Student: The target is a DUF6980 domain-containing protein from Acidobacteriaceae: MRLDKHCCELMATNLAAGETAILYVPKFREYGIRVLDGGSSFIVIEHCPWCGKMLPSRIRDAWFRQIESLGFEMGDEAIPTEFLSDAWWKARPQP

The starting antibody Fv, numbered sequentially along each chain, is: VH: QVQLQQSGPELVRPGVSVKISCKGSGYTSTIETAHWVKQSHAKSLEWIGVFSFTIEFGNYNQKFKGRATMTVDKSSSTAYMELARLTSEDSAIYYCARGLMELDENDDDVYWGQGTSVTVSS VL: DIVLTQSPASLAVSLGQRATISCRASESLLSSGKNYLNWFQQKPGQPPKLLISAASTRESGVPARFIGSGSGTDFSLNIHPVEEDDTAMYFCQQTKSRTRTFGGGTKLEIK

The predicted pose of the binder on its target:
């Protein structure tokens, strides 16, 4: 079974296992820790809690600019499914 | 240095199609869109549409939907716009404008081609 | 489609004075706190160049003498002081709707 690539194997394993509060939002390339308040909020993190490396910058603002450039508004049902996952940005070489 | 090179002038008869190219160079690793804009001899500007290189998806001005077809060739960084069933009203300069976004930057860059003159003569 | 009406169609301004170009939209361009209105400059023989985005944000390299203002349906581009290099066509553009539209253009000449 192949894990998604992240900064280290422990990050990838813990995201796949789902047994910690660590989370990843693929469409925004965001890493966070769930806030245990019964909702869906989370605290953005900038470093891996296992390997200590700086995580890639989140691309939430780029996501909004891209859908606007294509003529969509947030919540528009016509937004292509590639923008609901990492597909909209993974077609480019990684830095 | 980013460069956009559009294909050369077209002189065509009514009823045919033209396919205009817009080749980009001098950059890598970007999220790209291409816009197409028509400028008639009266200087008015009309937006034809936008096309995403990344997901190969576009939105068209309804006025041109069914006549204009936008495509891309990612390997050569080239955008194409084909306009079918030309009339004299399609005689114009056609511009490509490329939006370039770096994932780790919060600014977008926009570059324009020099334009492609299309003349439709009877 | 959202119609943009520019005025005047042509204007001649003395060097160093103020040029004012207006753009009126057929419906509000304000959405979620942002005005989806751009200003473009097109010098003779050149492609259009984006000057102002979001009604009032100058693009990189655009001189401070270009000032965009307005909200909703009424917008203006002010150029003060006008310089000889400002001879061009000026267009407003809306990006609120999926189909982008342009105003009819304003020709600015230095007299």
């Amino acid at each position: 079974m192949r894990l998604d690539k992240h900064c280290c194997e422990l990050m990838a394993t813990n995201l796949a296992a789902g047994e910690t509060a660590i989370l990843y939002v693929p469409k925004f390339r965001e890493y966070g820790i769930r806030v245990l308040d019964g909702g869906s909020s989370f605290i953005v993190i900038e470093h891996c809690p296992w390997c200590g490396k700086m995580l890639p910058s989140r691309i939430r603002d780029a996501w909004f600019r891209q859908i606007e450039s294509l003529g969509f508004e947030m919540g528009d049902e016509a937004i292509p499914t590639e923008f609901l996952s990492d597909a909209w940005w993974k077609a480019r070489p990684q830095p | 240095q980013v460069q956009l090179q559009q294909s050369g002038p077209e002189l065509v008869r009514p009823g045919v199609s033209v396919k205009i190219s817009c080749k980009g160079s001098g950059y890598t690793s970007t999220i790209e869109t291409a816009h197409w804009v028509k400028q008639s001899h009266a200087k008015s500007l009309e937006w034809i549409g936008v096309f995403s290189f990344t997901i190969e998806f576009g939105n068209y001005n309804q006025k041109f939907k069914g006549r204009a077809t936008m495509t891309v060739d990612k390997s050569s960084s080239t955008a194409y716009m084909e306009l079918a069933r030309l009339t004299s009203e399609d005689s114009a300069i056609y511009y490509c404008a490329r939006g370039l976004m770096e994932l780790d930057e919060n600014d977008d860059d926009v570059y324009w081609g020099q334009g492609t003159s299309v003349t439709v003569s009877s | 489609d959202i119609v943009l009406t520019q005025s005047p169609a042509s204007l001649a301004v003395s060097l160093g004075q103020r040029a004012t170009i207006s753009c009126r939209a057929s419906e509000s361009l304000l959405s979620s706190g942002k005005n989806y209105l751009n200003w473009f400059q097109q010098k003779p023989g050149q492609p259009p160049k984006l000057l102002i985005s979001a009604a009032s944000t100058r693009e990189s390299g655009v001189p401070a003498r270009f000032i965009g203002s307005g909200s909703g349906t009424d917008f203006s581009l002010n150029i003060h002081p006008v310089e000889e290099d400002d001879t061009a066509m000026y267009f407003c553009q809306q990006t609120k709707s999926r189909t982008r539209t342009f105003g009819g253009g304003t020709k600015l000449e230095i007299k």

Tutor: Every structure and every effect on binding discussed here is predicted by computation rather than measured.

Student: What happens with VH I31V, T33D, G99L and M101I?

Tutor: The design ranks better and becomes the current lead. In CDR-H1, Val31 trades target Arg92 for Trp88 and Trp89, while Asp33 hydrogen-bonds to target Ser69, which threonine only grazed. VH His35 also bonds to Ser69. In CDR-H3, Leu99 makes marginal contact and Ile101 touches less than methionine did. Anchoring Ser69 plausibly helps, but no substitution is isolated.

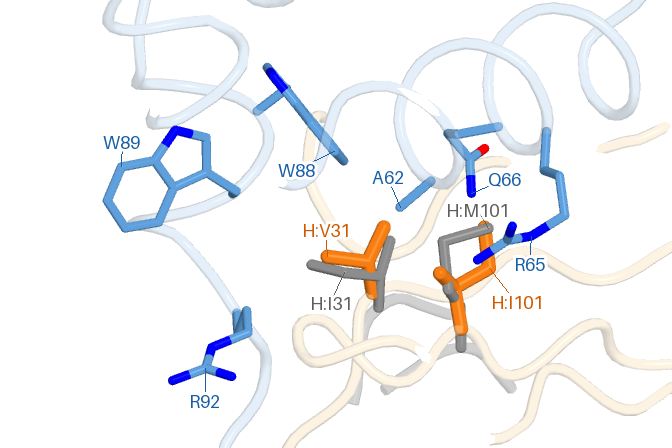
VH I31V and M101I near target Gln66, Trp88 and Trp89, with old side chains gray, new ones orange and target residues blue. The close-ups each come from a single predicted structure, whose polar contacts are dashed; the description keeps to bonds found in a majority of the models.

Student: And VH S29N, I101M and D104E with VL R98S?

Tutor: That is a poorer predicted binder. VH Asn29 gains a backbone bond to target Pro93, Met101 adds target Arg65, and Glu104 keeps the salt bridge to target Arg29. But in CDR-L3, serine loses arginine's salt bridge to target Asp76, its bond to the Gly71 backbone and its contact with Phe72, possibly outweighing the gains.

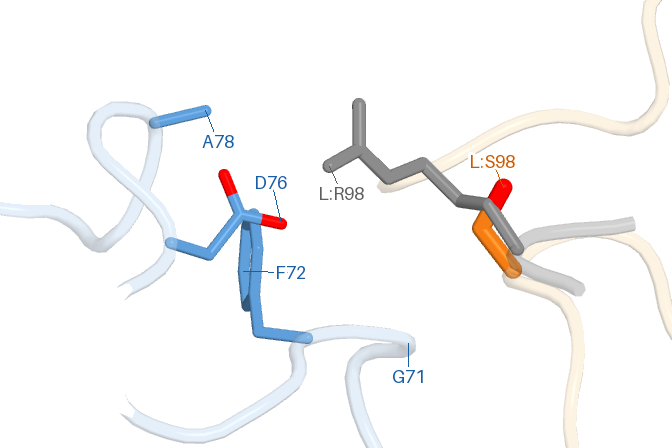
VL R98S beside target Gly71, Phe72 and Asp76.

Student: What about VH S29G, V31F, I101F and D104E?

Tutor: It ranks far worse. VH Phe101 lies against target Arg65, Gln66 and Ser69, but Phe31 loses valine's contacts with target Gln66, Trp88 and Trp89. The ring may be too bulky for that spot.

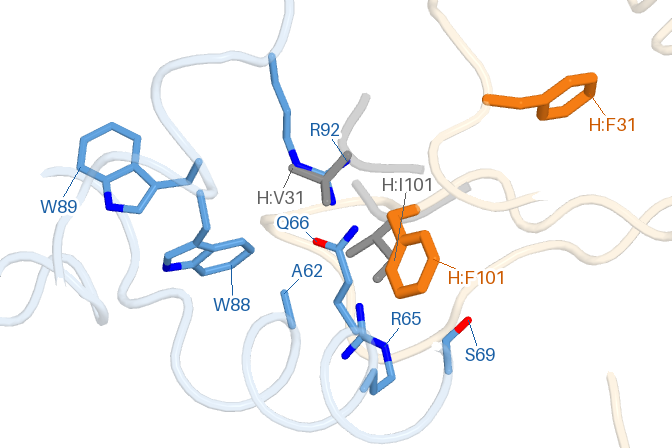
VH I101F and V31F near target Arg65, Gln66, Trp88 and Trp89.

Student: How do VH S29D and VL S31K fare?

Tutor: The ranking is about unchanged, so the current lead stays. VH Asp29 rests against target Ala91, and Lys31 in CDR-L1 forms a salt bridge with target Glu73, which serine only brushed. The added contacts bring no clear benefit here.

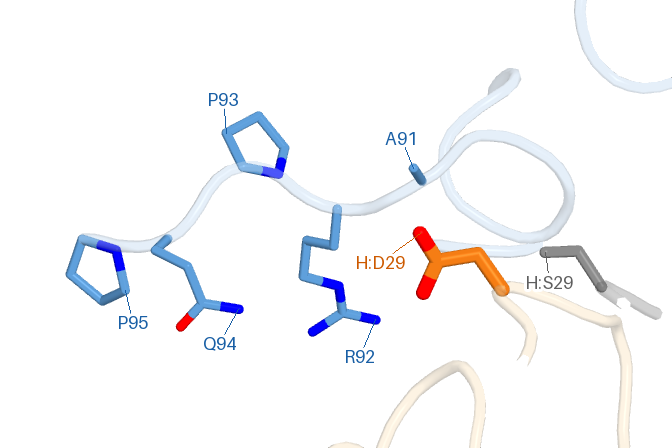
VH S29D beside target Ala91, Arg92 and Pro93.

Student: Suppose we take VH T28I, S29M, D33P and D104A?

Tutor: The result is a much poorer predicted binder. VH Pro33 still touches target Leu70 but cannot hydrogen-bond to Ser69, and Ala104 has no charge to pair with target Arg29. Neither Ile28 nor Met29 finds a lasting partner to compensate.

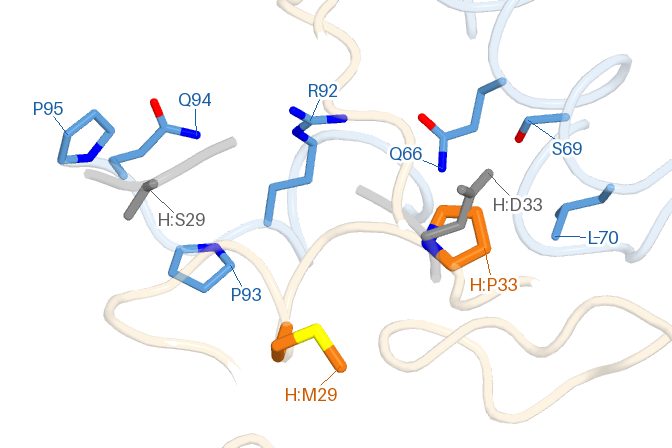
VH D33P and S29M near target Ser69, Leu70 and Pro93.

Student: What of VH D33L, F57Q, E105Y and D108E?

Tutor: This ranks far worse. VH Leu33 offers only a nonpolar side chain, and both it and His35 lack the former bonds to target Ser69. In CDR-H2, Gln57 gives up the ring's snug contact with target Phe72 and Pro80. Either loss could matter, whereas Glu108 preserves the salt bridge to target Arg65.

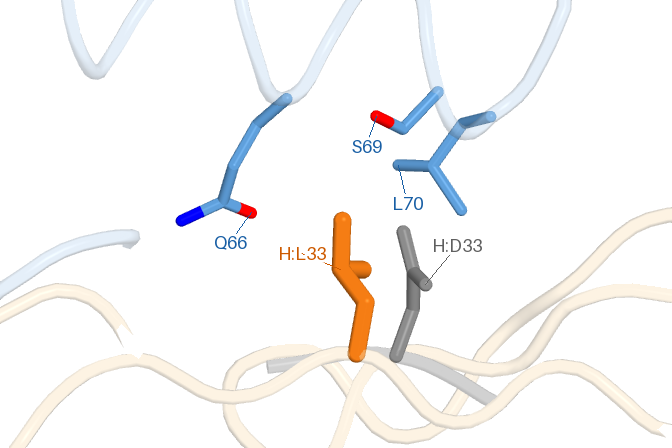
VH D33L beside target Gln66, Ser69 and Leu70.

Student: And VH Y27W, S29Y, V31L and I101Y?

Tutor: They make a poorer predicted binder. The new rings at VH 27 and 29 do not settle on the target. Leu31 keeps only target Trp88 among valine's partners, and although Tyr101 adds target Arg65, VH His35 loses its bond to the Ser69 backbone. Extra bulk seems unhelpful here.

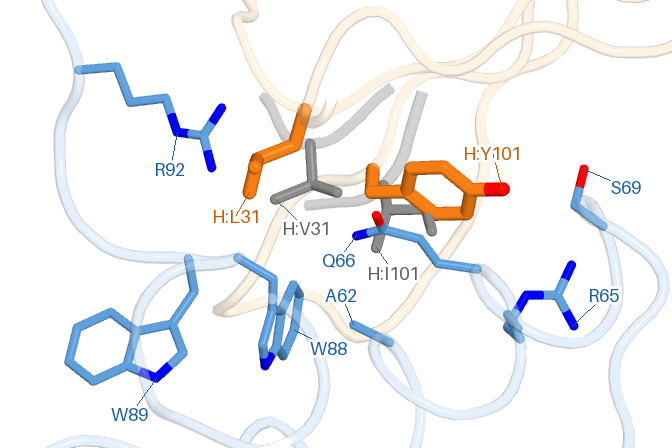
VH V31L and I101Y near target Arg65, Gln66 and Trp88.

Student: What comes of VH S29L, T30E, F57G and I101T?

Tutor: The design ranks far worse, and its placement on the target is too uncertain to read contacts from. Glycine removes the VH Phe57 ring that covered target Phe72 and Pro80, which is a possible cause.

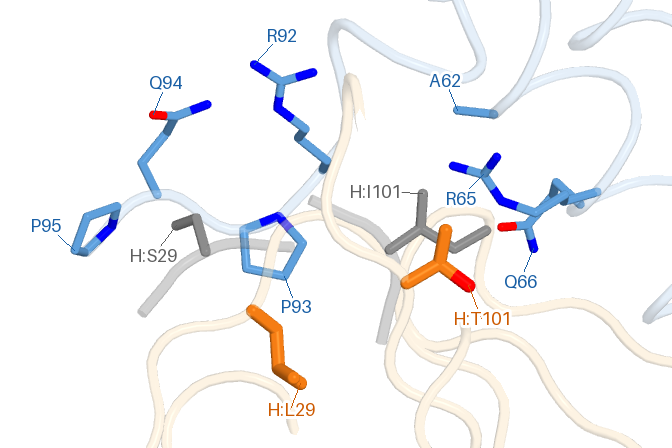
VH I101T and S29L, with target Arg65, Gln66, Arg92 and Pro93.

Student: How about VH S52T, T54V and I55V with VL R98I?

Tutor: Worse is how it ranks against the current lead. The CDR-H2 replacements largely keep their contacts around target Leu70, Pro80, Phe83 and Trp88. VL Ile98, however, loses the Asp76 salt bridge and Gly71 backbone bond, suggesting that a hydrophobic chain cannot replace arginine's charged tip.

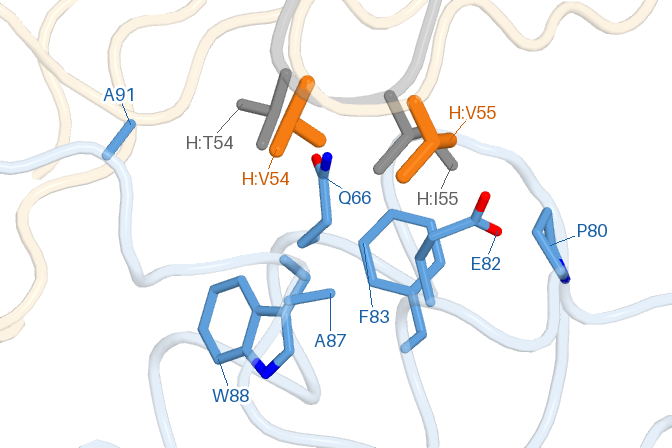
VH I55V and T54V near target Pro80, Glu82, Phe83 and Trp88.

Student: What do VH S29G, S52G, I101K and E105P do?

Tutor: They give a much poorer predicted binder. VH Lys101 adds target Ser69 and Pro105 meets target Arg65, but Gly52 loosens contact with target Leu70. VH Val31 and Thr54 both leave target Trp88, and His35 loses a bond to Ser69. A positive lysine near Arg65 may also be unfavorable.

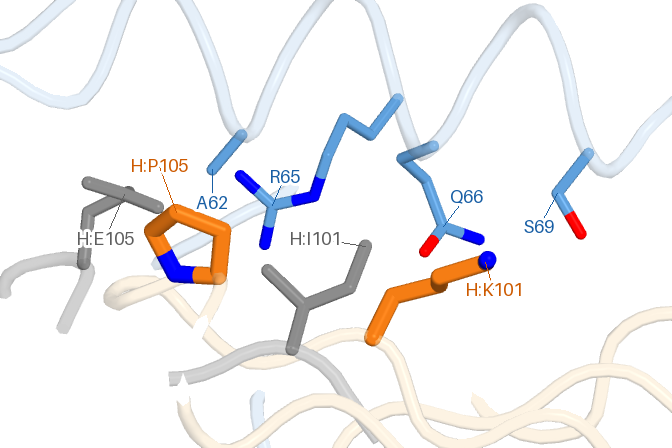
VH I101K and E105P near target Arg65, Gln66 and Ser69.

Student: And just VH D104E with VL R98S?

Tutor: The pair ranks worse. VH Glu104 retains the bridge to target Arg29, while VL Ser98 again loses the links to target Asp76 and Phe72. That points toward the missing arginine, although the glutamate is not cleared, since neighboring VH Leu103 loses target Ile59.

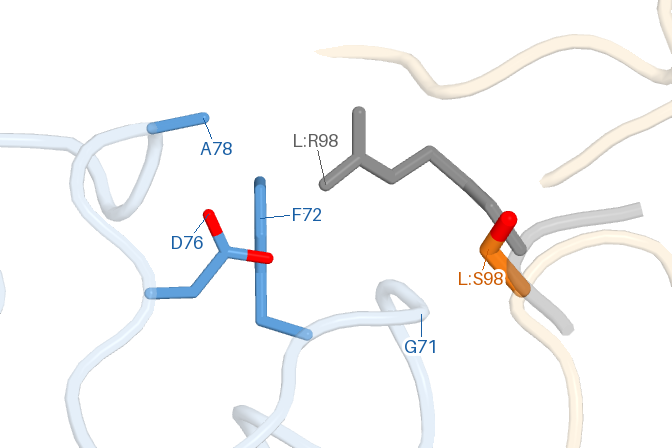
VL R98S beside target Gly71, Phe72 and Asp76.

Student: What about VH V31Q and I101M with VL K96R and R98S?

Tutor: This too is a poorer predicted binder. VH Gln31 bonds to the backbone of target Trp88 but gives up valine's packing with the tryptophans. VL Arg96 gains a salt bridge to target Glu73, which apparently does not offset the losses, including the Asp76 bridge.

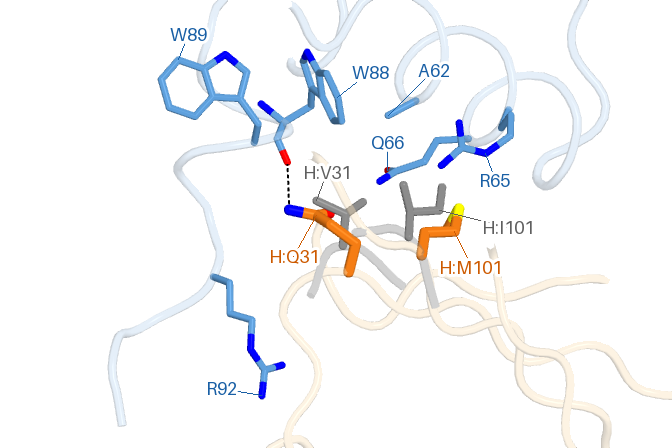
VH V31Q and I101M near target Gln66, Trp88 and Trp89.

Student: How do VH D33E, I55K and L99D with VL Y36S turn out?

Tutor: The design ranks far worse, with no reliable binding geometry predicted. Charges replace VH Ile55, which lay against target Pro80 and Phe83, and Leu99, near target Ser69. VH 33 grows longer, and VL 36 loses the ring that met target Glu68. Any of these could be responsible.

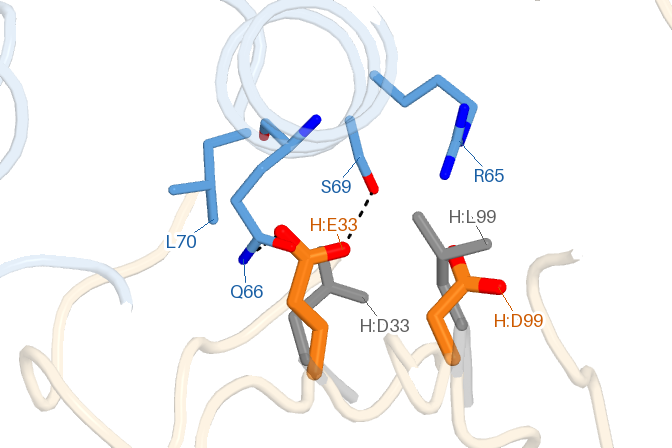
VH D33E and L99D, with target Arg65, Ser69 and Leu70.

Student: And VH S29D, S52G and F53L with VL S31K?

Tutor: We get a better predicted binder, which becomes the current lead. VH Asp29 now forms a salt bridge with target Arg92 and a backbone bond with Pro93, while VL Lys31 pairs with target Glu73. Those two substitutions alone were neutral, so S52G, F53L or both appear necessary. Neither adds contacts itself, but smaller side chains may let the loops settle, as VH Thr28 reaches target Gln94 and Ile55 reaches Trp88.

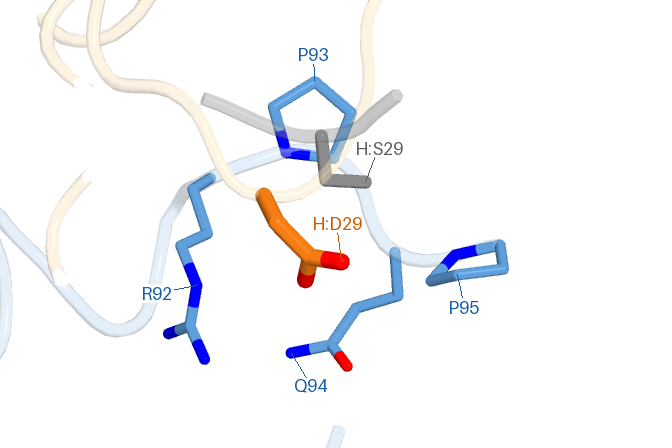
VH S29D beside target Arg92, Pro93 and Gln94.

Student: What happens with VH Y27T and G52Y?

Tutor: The ranking is far worse. VH Tyr52 makes new contacts with target Gln66, Phe83 and Trp88, yet Asp29 loses its Arg92 bridge and Thr28 leaves target Gln94 and Pro95. Adding a ring at 52 or removing one at 27 may displace CDR-H1.

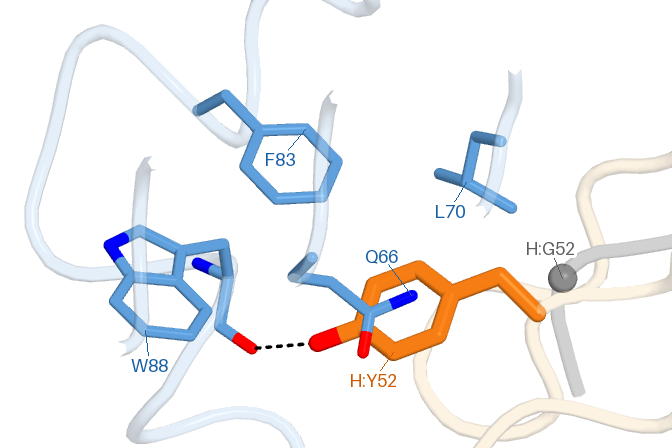
VH G52Y among target Gln66, Leu70, Phe83 and Trp88.

Student: What of VH Y27L, D29I, D33Q and I101L?

Tutor: That is a much poorer predicted binder. VH Gln33 bonds to target Gln66 and Ser69, and Leu101 keeps isoleucine's partners. But Ile29 cannot pair with target Arg92, the Pro93 backbone bond goes, and VH Thr28 again detaches. Losing hold of the target's tail may contribute.

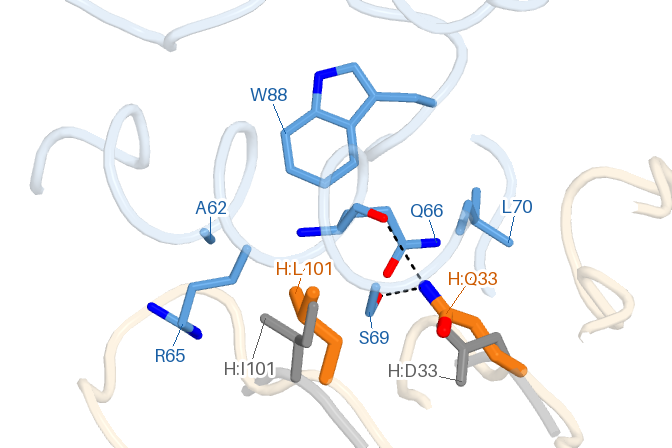
VH D33Q and I101L near target Arg65, Gln66 and Ser69.

Student: And VH E102P with E105G?

Tutor: These rank better and are carried forward. Neither glutamate held the target, and their replacements scarcely touch it. Between them, VH Leu103 and Asp104 gain backbone bonds to target Arg29 and Ser57, respectively, although the Asp104 salt bridge to Arg29 disappears. Rigid proline and flexible glycine may reshape CDR-H3 favorably.

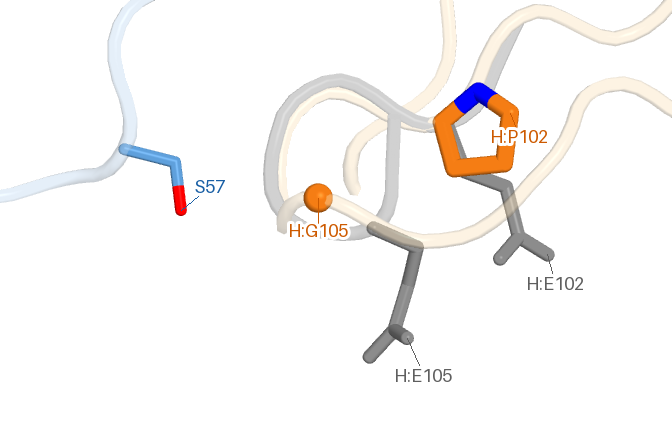
VH E105G and E102P, with target Ser57.

Student: Which design is best overall?

Tutor: That one, which ranks far better than the start and has a confidently predicted interface. It carries VH S29D, I31V, T33D, S52G, F53L, G99L, M101I, E102P and E105G, plus VL S31K: VH: QVQLQQSGPELVRPGVSVKISCKGSGYTDTVEDAHWVKQSHAKSLEWIGVFGLTIEFGNYNQKFKGRATMTVDKSSSTAYMELARLTSEDSAIYYCARLLIPLDGNDDDVYWGQGTSVTVSS VL: DIVLTQSPASLAVSLGQRATISCRASESLLKSGKNYLNWFQQKPGQPPKLLISAASTRESGVPARFIGSGSGTDFSLNIHPVEEDDTAMYFCQQTKSRTRTFGGGTKLEIK

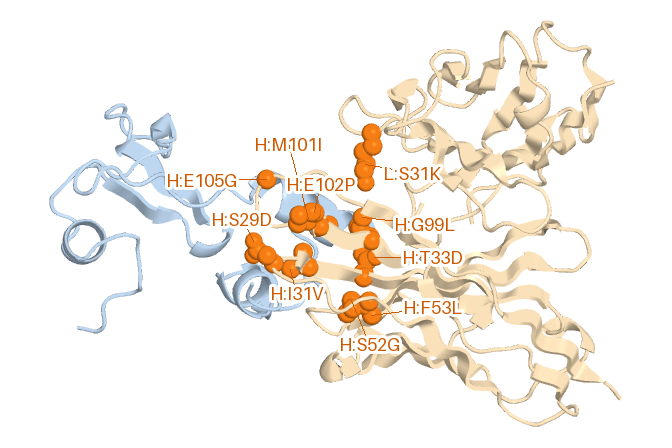
The whole final complex, with the target pale blue, the binder pale orange and side chains that differ from the start as orange spheres.

Student: So what does this target want from a binder?

Tutor: The predictions favor polar partners for target Ser69, supplied by VH Asp33 and His35, surrounded by hydrophobic contacts. VH Val31 and Leu103 meet target Trp88, Ile55 and Phe57 cover the patch around Phe72, Pro80 and Phe83, and Ile101 lies along the helix bearing Arg65 and Gln66.

They also favor matched charges: VH Asp29 and Asp108 for target Arg92 and Arg65, and VL Lys31, Lys34 and Arg98 for target Glu73, Glu68 and Asp76. Glycine at VH 52 paired with leucine at 53 suits the loops, as do proline at 102 and glycine at 105.

Substitutions came in groups, so individual lessons are inferences. Still, the predictions argue against replacing VL Arg98, VH Asp33 or VH Phe57, and against large rings at VH 31, 52 or 101, even when they add contacts.